Researcher: The target is YhbS, a putative N-acetyltransferase from Parasphingopyxis. Its sequence is MAIRPAEHADIRELAAIELSASELFRGTVMEFAMDDPPLDRATLERALLCSTLWVAEHEGECAGFLCATPLERLLYIDELAVASEYQGHGLGRALMETGIKEARGRFDRIALTTDRELAWNGPFYARLGFEEWPSPPAAITAELEEEIAHGFDAGRRCAMQLGLS

The starting design is a 64-residue helical minibinder: NRIALFLLLQLFAVMTEEERNKYADFLKEAYFQYKRGDDAGFFRTLMEIFELDPEIYEKFDENV

A model of the two together, with the target as the first chain:
Amino acid sequence: MAIRPAEHADIRELAAIELSASELFRGTVMEFAMDDPPLDRATLERALLCSTLWVAEHEGECAGFLCATPLERLLYIDELAVASEYQGHGLGRALMETGIKEARGRFDRIALTTDRELAWNGPFYARLGFEEWPSPPAAITAELEEEIAHGFDAGRRCAMQLGLS
Amino acid sequence: NRIALFLLLQLFAVMTEEERNKYADFLKEAYFQYKRGDDAGFFRTLMEIFELDPEIYEKFDENV
């Protein structure tokens, strides 16, 4: 298993991974959730052009990806996805750790938006070293405002960041 | 940002069929919390599963 920067040829396979991720739900109590829509292909293509799209590969096939968008000196995390047959094997953490490592020297911070309580008590973000960002820059504030416009609770949404110095 | 869905999928992946059936109502609630943007509820629902079954938490944490 190797994690590498994405190439243009990967895009179709990554889009397929996103659609296949919920295949795990087929035949189970969660089957109703299989119709969740995928991330916009344009977002994947933008991340490719910016060299902020990373792929986990196994024997020539894509197993998962981390998609992120540069916002000046800040890297915003868009999506983390793992193909159904590779889920539950530590690839999510490996992809995030690689993205953090490769972003050093290119960006000052990695950022995302989430619920404030999840940021403090969620094992995934805390173990990676993320912490709350009380006064984020305008680009992140705009993301928070967009989420609130779509029904997220303004008092509970927060930005998270990890310094890359 | 779809990291909540990713976390739910990784949790589901480490569960046995018996665990999935046992916690089916929690899993369904977590999914709908994600869909409506209730991340606090989503997190609380996952933590309830982990409190009820620490072995599931161990598998999740080791494999996410």

What is the site like?

Modeller: The target offers an acidic cluster at E18, D36 and E79, nonpolar patches around F25, L80 and F124, and basic residues R93 and R127. All structures and outcomes here are computed predictions, plausible but not confirmed by measurement.

Researcher: Would a candidate with F6M, L7S, Y31F and A40L bind better or worse than the starting design?

Modeller: Far worse, by prediction, and it cannot be placed reliably. Originally, binder F6 and L7 cover target L80, V82 and F124, while binder Y31 and A40 hydrogen-bond to target D36 and D115. Poorer packing or the missing tyrosine hydroxyl could be responsible.

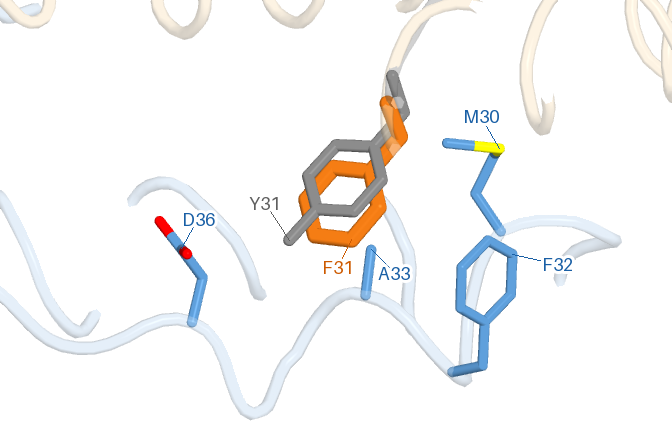
Binder Y31F, old side chain gray and new orange, with target M30, F32, A33 and D36 in blue. In every panel, a dashed line is a polar contact in that particular model; the description keeps to bonds found in a majority of the models.

Researcher: How would you classify F12V with F32K?

Modeller: Affinity-reducing in the prediction, with no dependable pose. Binder F12 normally lies against target L24, F25, T28 and M30, and binder F32 meets the target's own F32. Both substitutions remove rings from a nonpolar surface, which probably costs packing.

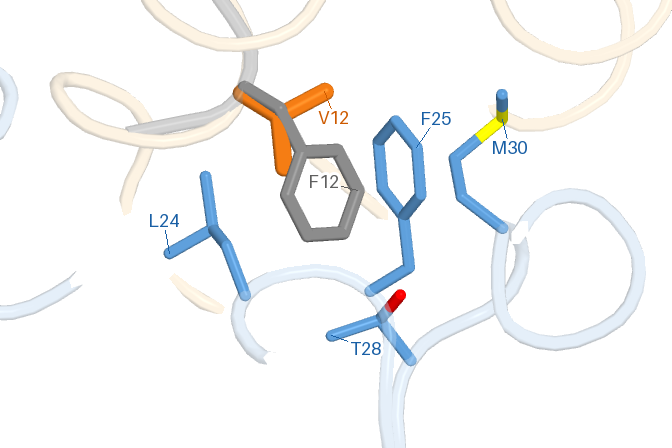
Binder F12V with target L24, F25, T28 and M30.

Researcher: Do F32V, Y34I, F43I and R44L improve binding?

Modeller: No, a predicted regression, and the placement is uncertain. The original binder residues, respectively, touch target F32, hydrogen-bond to D36, touch L118 and form a salt bridge with E117. Aliphatic side chains can supply neither polar interaction.

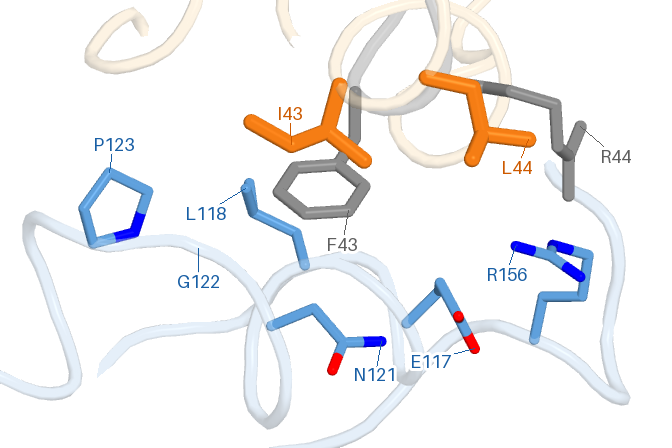
Binder F43I and R44L with target E117, L118 and R156.

Researcher: Would L9Y, A13H, D39V and V64S bind better or worse?

Modeller: Neither; predicted binding is about the same. Binder Y9 adds contact with target S22, and binder H13 hydrogen-bonds to the backbone of target Q87. However, binder position 39 loses its salt bridge to target R157, and position 64 its packing against target F124. These changes may cancel, and the starting design stays.

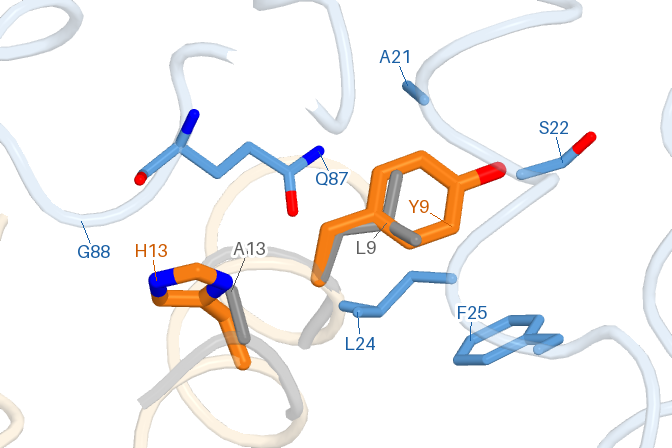
Binder L9Y and A13H with target A21, S22, F25 and Q87.

Researcher: How do R2F, L5Q, L27T and K28E affect affinity?

Modeller: They are predicted to reduce it greatly, leaving no trustworthy pose. Binder R2 forms salt bridges with target E18, D36 and E79, which phenylalanine cannot do. Binder L27 and K28 also rest against target V29, M30 and F32, so the cause may be shared.

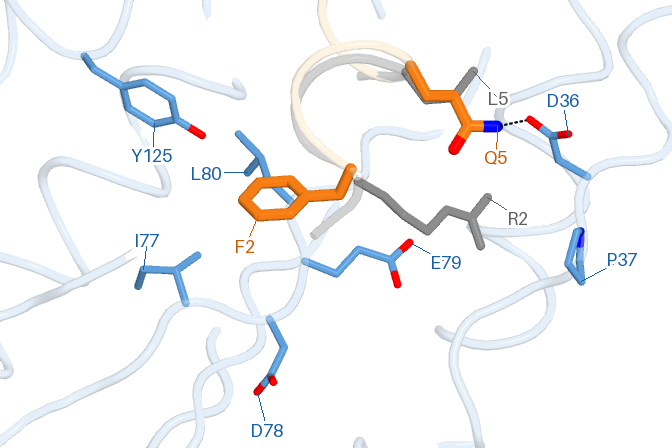
Binder R2F and L5Q with target D36, P37 and E79.

Researcher: Is the candidate with N1S, L5Y, F26Y and M47E an improvement?

Modeller: Yes, a predicted improvement, and it becomes the current lead. Binder L5 only grazes target D36, whereas Y5 packs against target F25 and D36 and hydrogen-bonds to the A33 backbone. A ring with a polar tip seems suited to that mixed surface. Binder S1 gives up a hydrogen bond to target I77, binder E47 brushes target W120, and binder Y26 makes no lasting contact. No substitution can be credited alone.

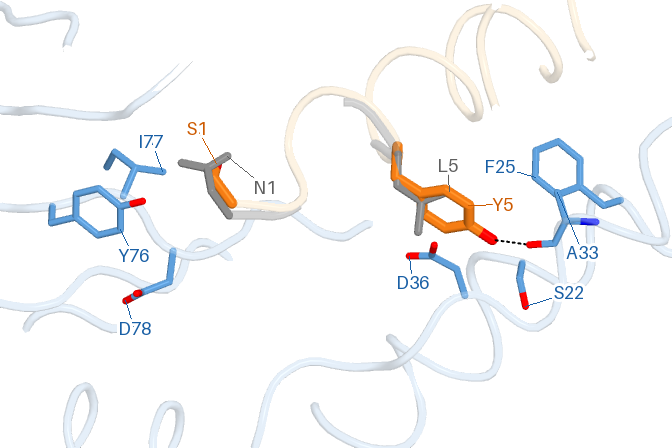
Binder N1S and L5Y with target F25, A33, D36 and I77.

Researcher: Would a candidate with L27Y and D38T bind more or less tightly than the current lead?

Modeller: Less tightly, as modelled. Binder position 27 still meets target M30, but loop position 38 loses its salt bridge to target R156. The neighbouring bridge from binder D39 to target R157 also goes, as does binder Y31's hydrogen bond to target D36. New hydrogen bonds from binder S1 apparently do not compensate.

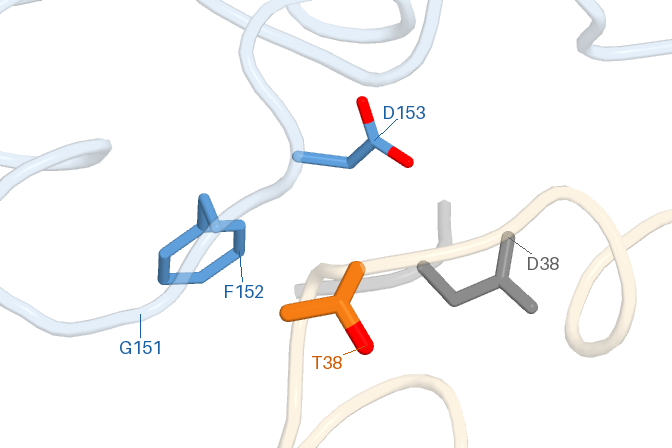
Binder D38T, with the old binder overlaid on the new pose, beside target G151, F152 and D153.

Researcher: How would you class F6N, K28M, F43I and D61Y?

Modeller: As strongly affinity-reducing in the prediction, without a reliable structure. Asparagine is probably too small and polar to replace binder F6 against target L80 and V82. Tyrosine also cannot reproduce binder D61's salt bridges to target R93 and R127.

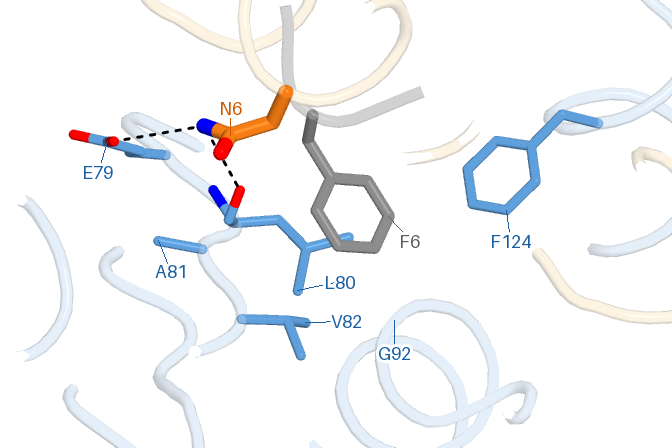
Binder F6N with target L80, V82, G92 and F124.

Researcher: Does L7N with L9Y improve binding?

Modeller: No, a large predicted regression, with the pose unresolved. L9Y appears in the earlier neutral candidate, so suspicion falls on L7N, which puts a polar amide where leucine meets target F124. The backgrounds differ, so this remains an inference.

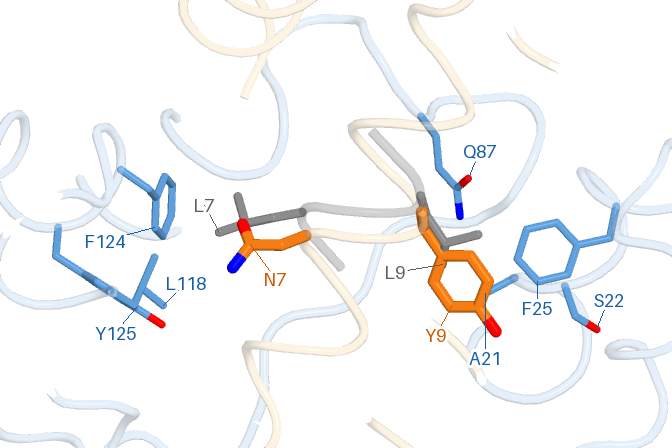
Binder L9Y and L7N with target A21, F25, F124 and Y125.

Researcher: Would F6Y with F43L bind better or worse?

Modeller: Worse, by prediction. Binder Y6 keeps the old packing, reaches target F124 and hydrogen-bonds to the backbone of target G92, which loses its bond to binder V64. Binder L43 trades target W120 for E117. Burying a hydroxyl or losing the tryptophan contact might outweigh the gains.

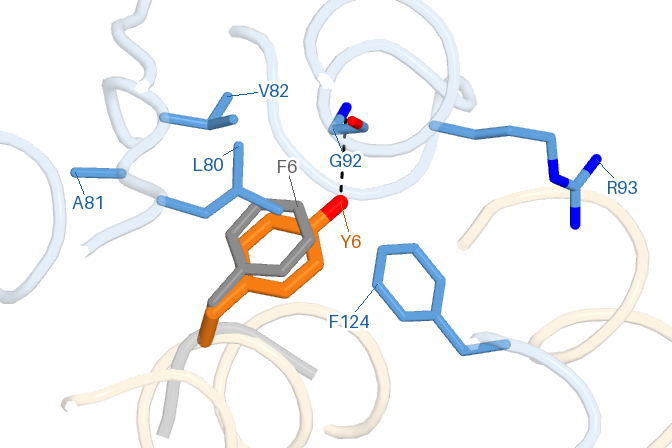
Binder F6Y with target L80, V82, G92 and F124.

Researcher: Is Y34A with D61N enhancing, reducing or neutral?

Modeller: It sharply reduces predicted affinity. Alanine removes binder Y34's hydrogen bond and packing with target D36. Binder N61 bonds to target R127 through its backbone but loses the salt bridges to R93 and R127. Binder R2's bridge to target D36 disappears too, suggesting damage to both charged regions.

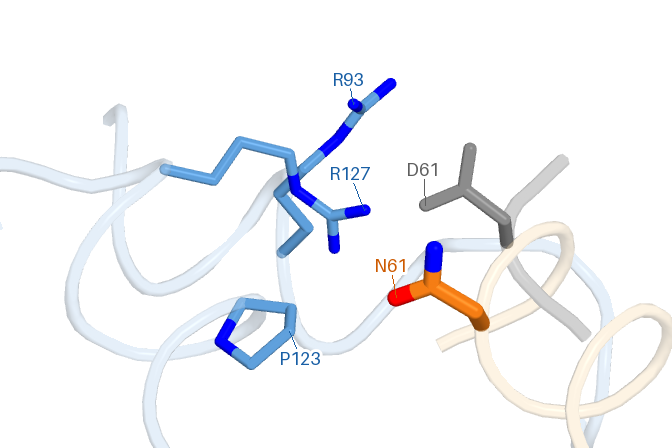
Binder D61N with target R93, P123 and R127.

Researcher: Is I3L with E47S an improvement?

Modeller: No; computed binding is neither better nor worse, so the current lead stays. Binder position 3 shifts from target Y125 to I77 and L80, apparently an even exchange of nonpolar packing. Binder position 47 loses only a glancing contact with target W120.

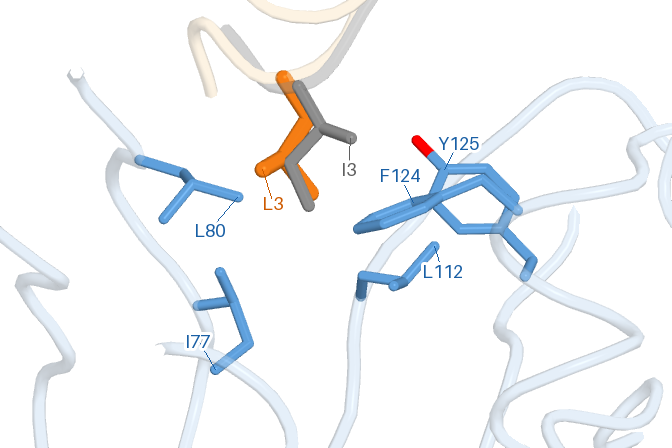
Binder I3L with target I77, L80 and Y125.

Researcher: Would F6W with G37Q bind better or worse?

Modeller: It is expected to bind worse. Binder W6 adds target A81 and F124 to its partners, and binder Q37 settles against target F152. These contacts do not explain the loss, though a crowded ring or a loop deprived of glycine's flexibility might.

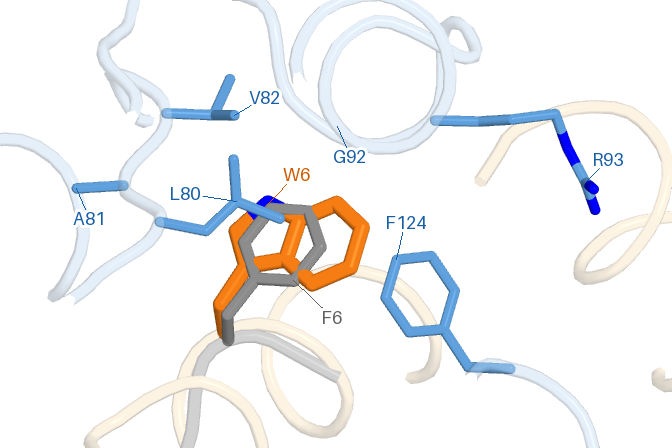
Binder F6W with target L80, A81, V82 and F124.

Researcher: How would you classify V14L with D39G?

Modeller: Affinity-reducing, as modelled. Binder L14 gains packing against target G88, but position 39 loses its salt bridge to target R157 and swaps packing against target D115 for a backbone hydrogen bond. Glycine may also loosen the binder's third helix, where F43 leaves target W120.

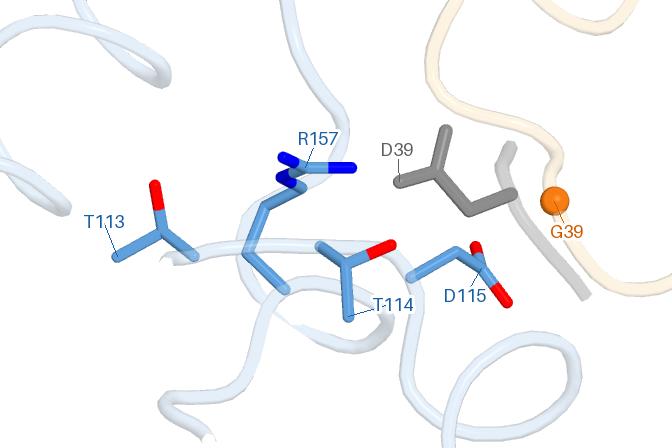
Binder D39G with target D115 and R157.

Researcher: Do L9Q, Q10V, F32I and D38N improve binding?

Modeller: No, a predicted regression. Binder Q9 gains contact with target L24 and a hydrogen bond to Q87. However, binder V10 loses the bond to target G88, binder I32 leaves target F32, and binder N38 holds target R156 by a hydrogen bond instead of a salt bridge. Those losses probably dominate.

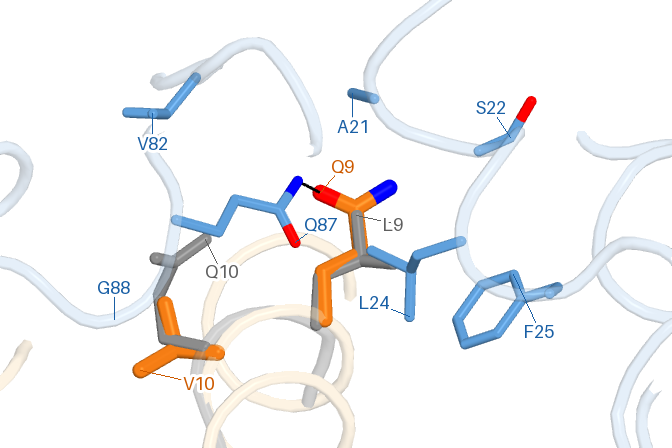
Binder L9Q and Q10V with target A21, L24, F25, Q87 and G88.

Researcher: Would A4L with L9Q bind better or worse?

Modeller: Better, by prediction, and both join the current lead. Binder Q9 keeps leucine's packing against target A21 and F25, adds L24 and hydrogen-bonds to the A21 backbone. Glutamine's nonpolar stem and amide tip plausibly suit that spot. Binder L4 just reaches target Y125, and binder S1 gains a bond to target I77. Either substitution could contribute.

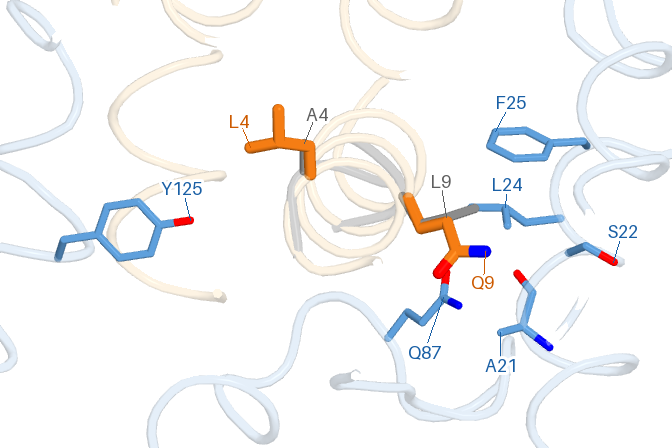
Binder L9Q and A4L with target A21, L24, F25 and Y125.

Researcher: What class does Y5L with Q10V fall into?

Modeller: Strongly affinity-reducing, according to the prediction. Binder position 5 loses its packing against target F25 and its bond to the A33 backbone. Binder position 10 loses its bond to the backbone of target G88 and only skims Q87. Both replacements lack the reach and polar tips that those interactions seem to need.

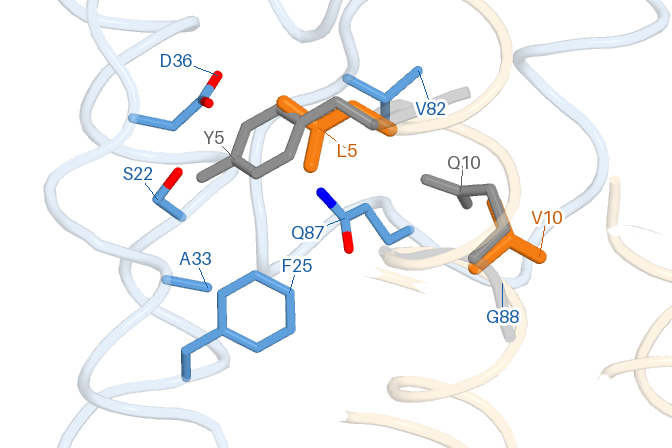
Binder Y5L and Q10V with target F25, A33, D36, Q87 and G88.

Researcher: Does L46F with L52E represent an improvement?

Modeller: Yes, predicted binding improves, and this candidate becomes the current lead. Binder F46 reaches target W120, which leucine does not steadily touch, while position 52 stays off the interface. Binder F6 and L7 also gain target F124 and Y125, respectively. Aromatic packing may outweigh the lost salt bridges from binder D38 and D39 to target R156 and R157, although L52E could help indirectly.

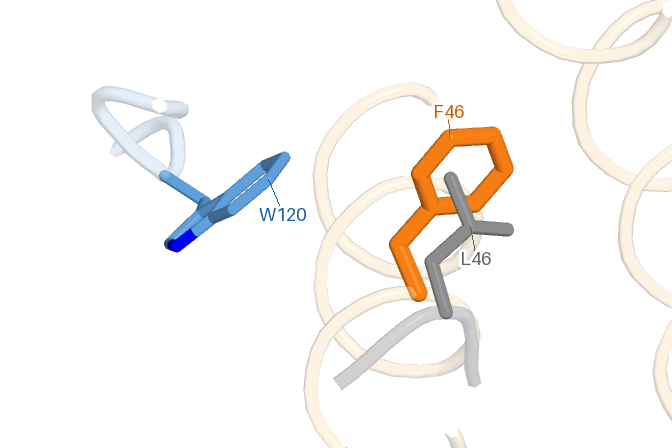
Binder L46F with target W120.

Researcher: Would R2Y with F46V bind better or worse?

Modeller: Far worse, as computed. Binder Y2 hydrogen-bonds to the backbone of target P37, P38 and L39 but forfeits arginine's salt bridges to the acidic cluster. Binder V46 falls short of target W120. The bridges to target R156 and R157 return, but seem a poor replacement.

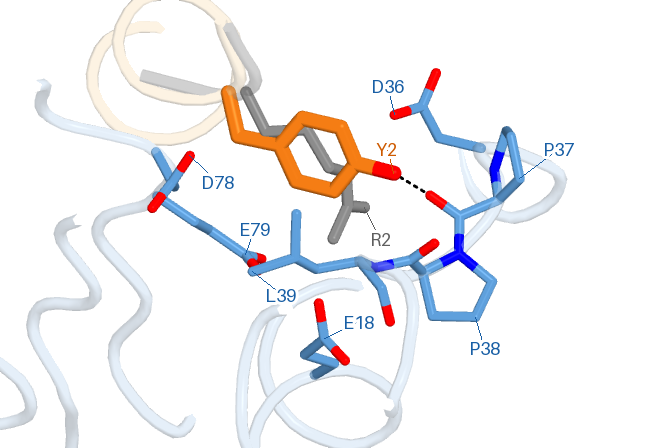
Binder R2Y with target E18, D36, P37, P38, L39 and E79.

Researcher: Which design is best overall?

Modeller: The one carrying N1S, A4L, L5Y, L9Q, F26Y, L46F, M47E and L52E. It is predicted to bind far better than the start, with a confidently modelled interface. Its sequence is SRILYFLLQQLFAVMTEEERNKYADYLKEAYFQYKRGDDAGFFRTFEEIFEEDPEIYEKFDENV

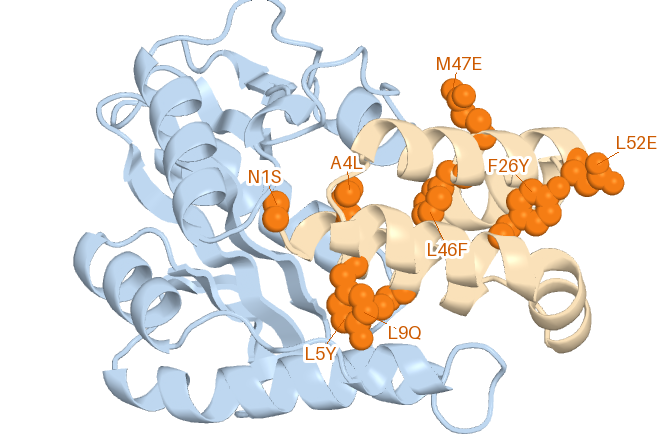
The whole final complex, target pale blue and binder pale orange, with side chains that differ from the start as orange spheres.

Researcher: What does this target want from a binder?

Modeller: The predictions favor a first helix with arginine at 2 for the acidic cluster, and nonpolar F6, L7 and F12 for the target's L80, F124 and F25 patches. They also favor tyrosine at 5 and glutamine at 9, which combine packing with hydrogen bonds to the target's backbone. Further along the binder, they favor Y31 and Y34 bonding to target D36, aromatic rings at 43 and 46 against target W120, and an acid at 61 facing target R127.

Since the substitutions come in groups, these assignments are inferences. Still, every candidate replacing binder R2, F6, L7, Q10, F32, F43 or D61 is predicted to fare worse. The predictions argue against neutralizing binder positions 2 and 61, shrinking the interface rings, making position 7 polar, or enlarging F6 simply to add contacts.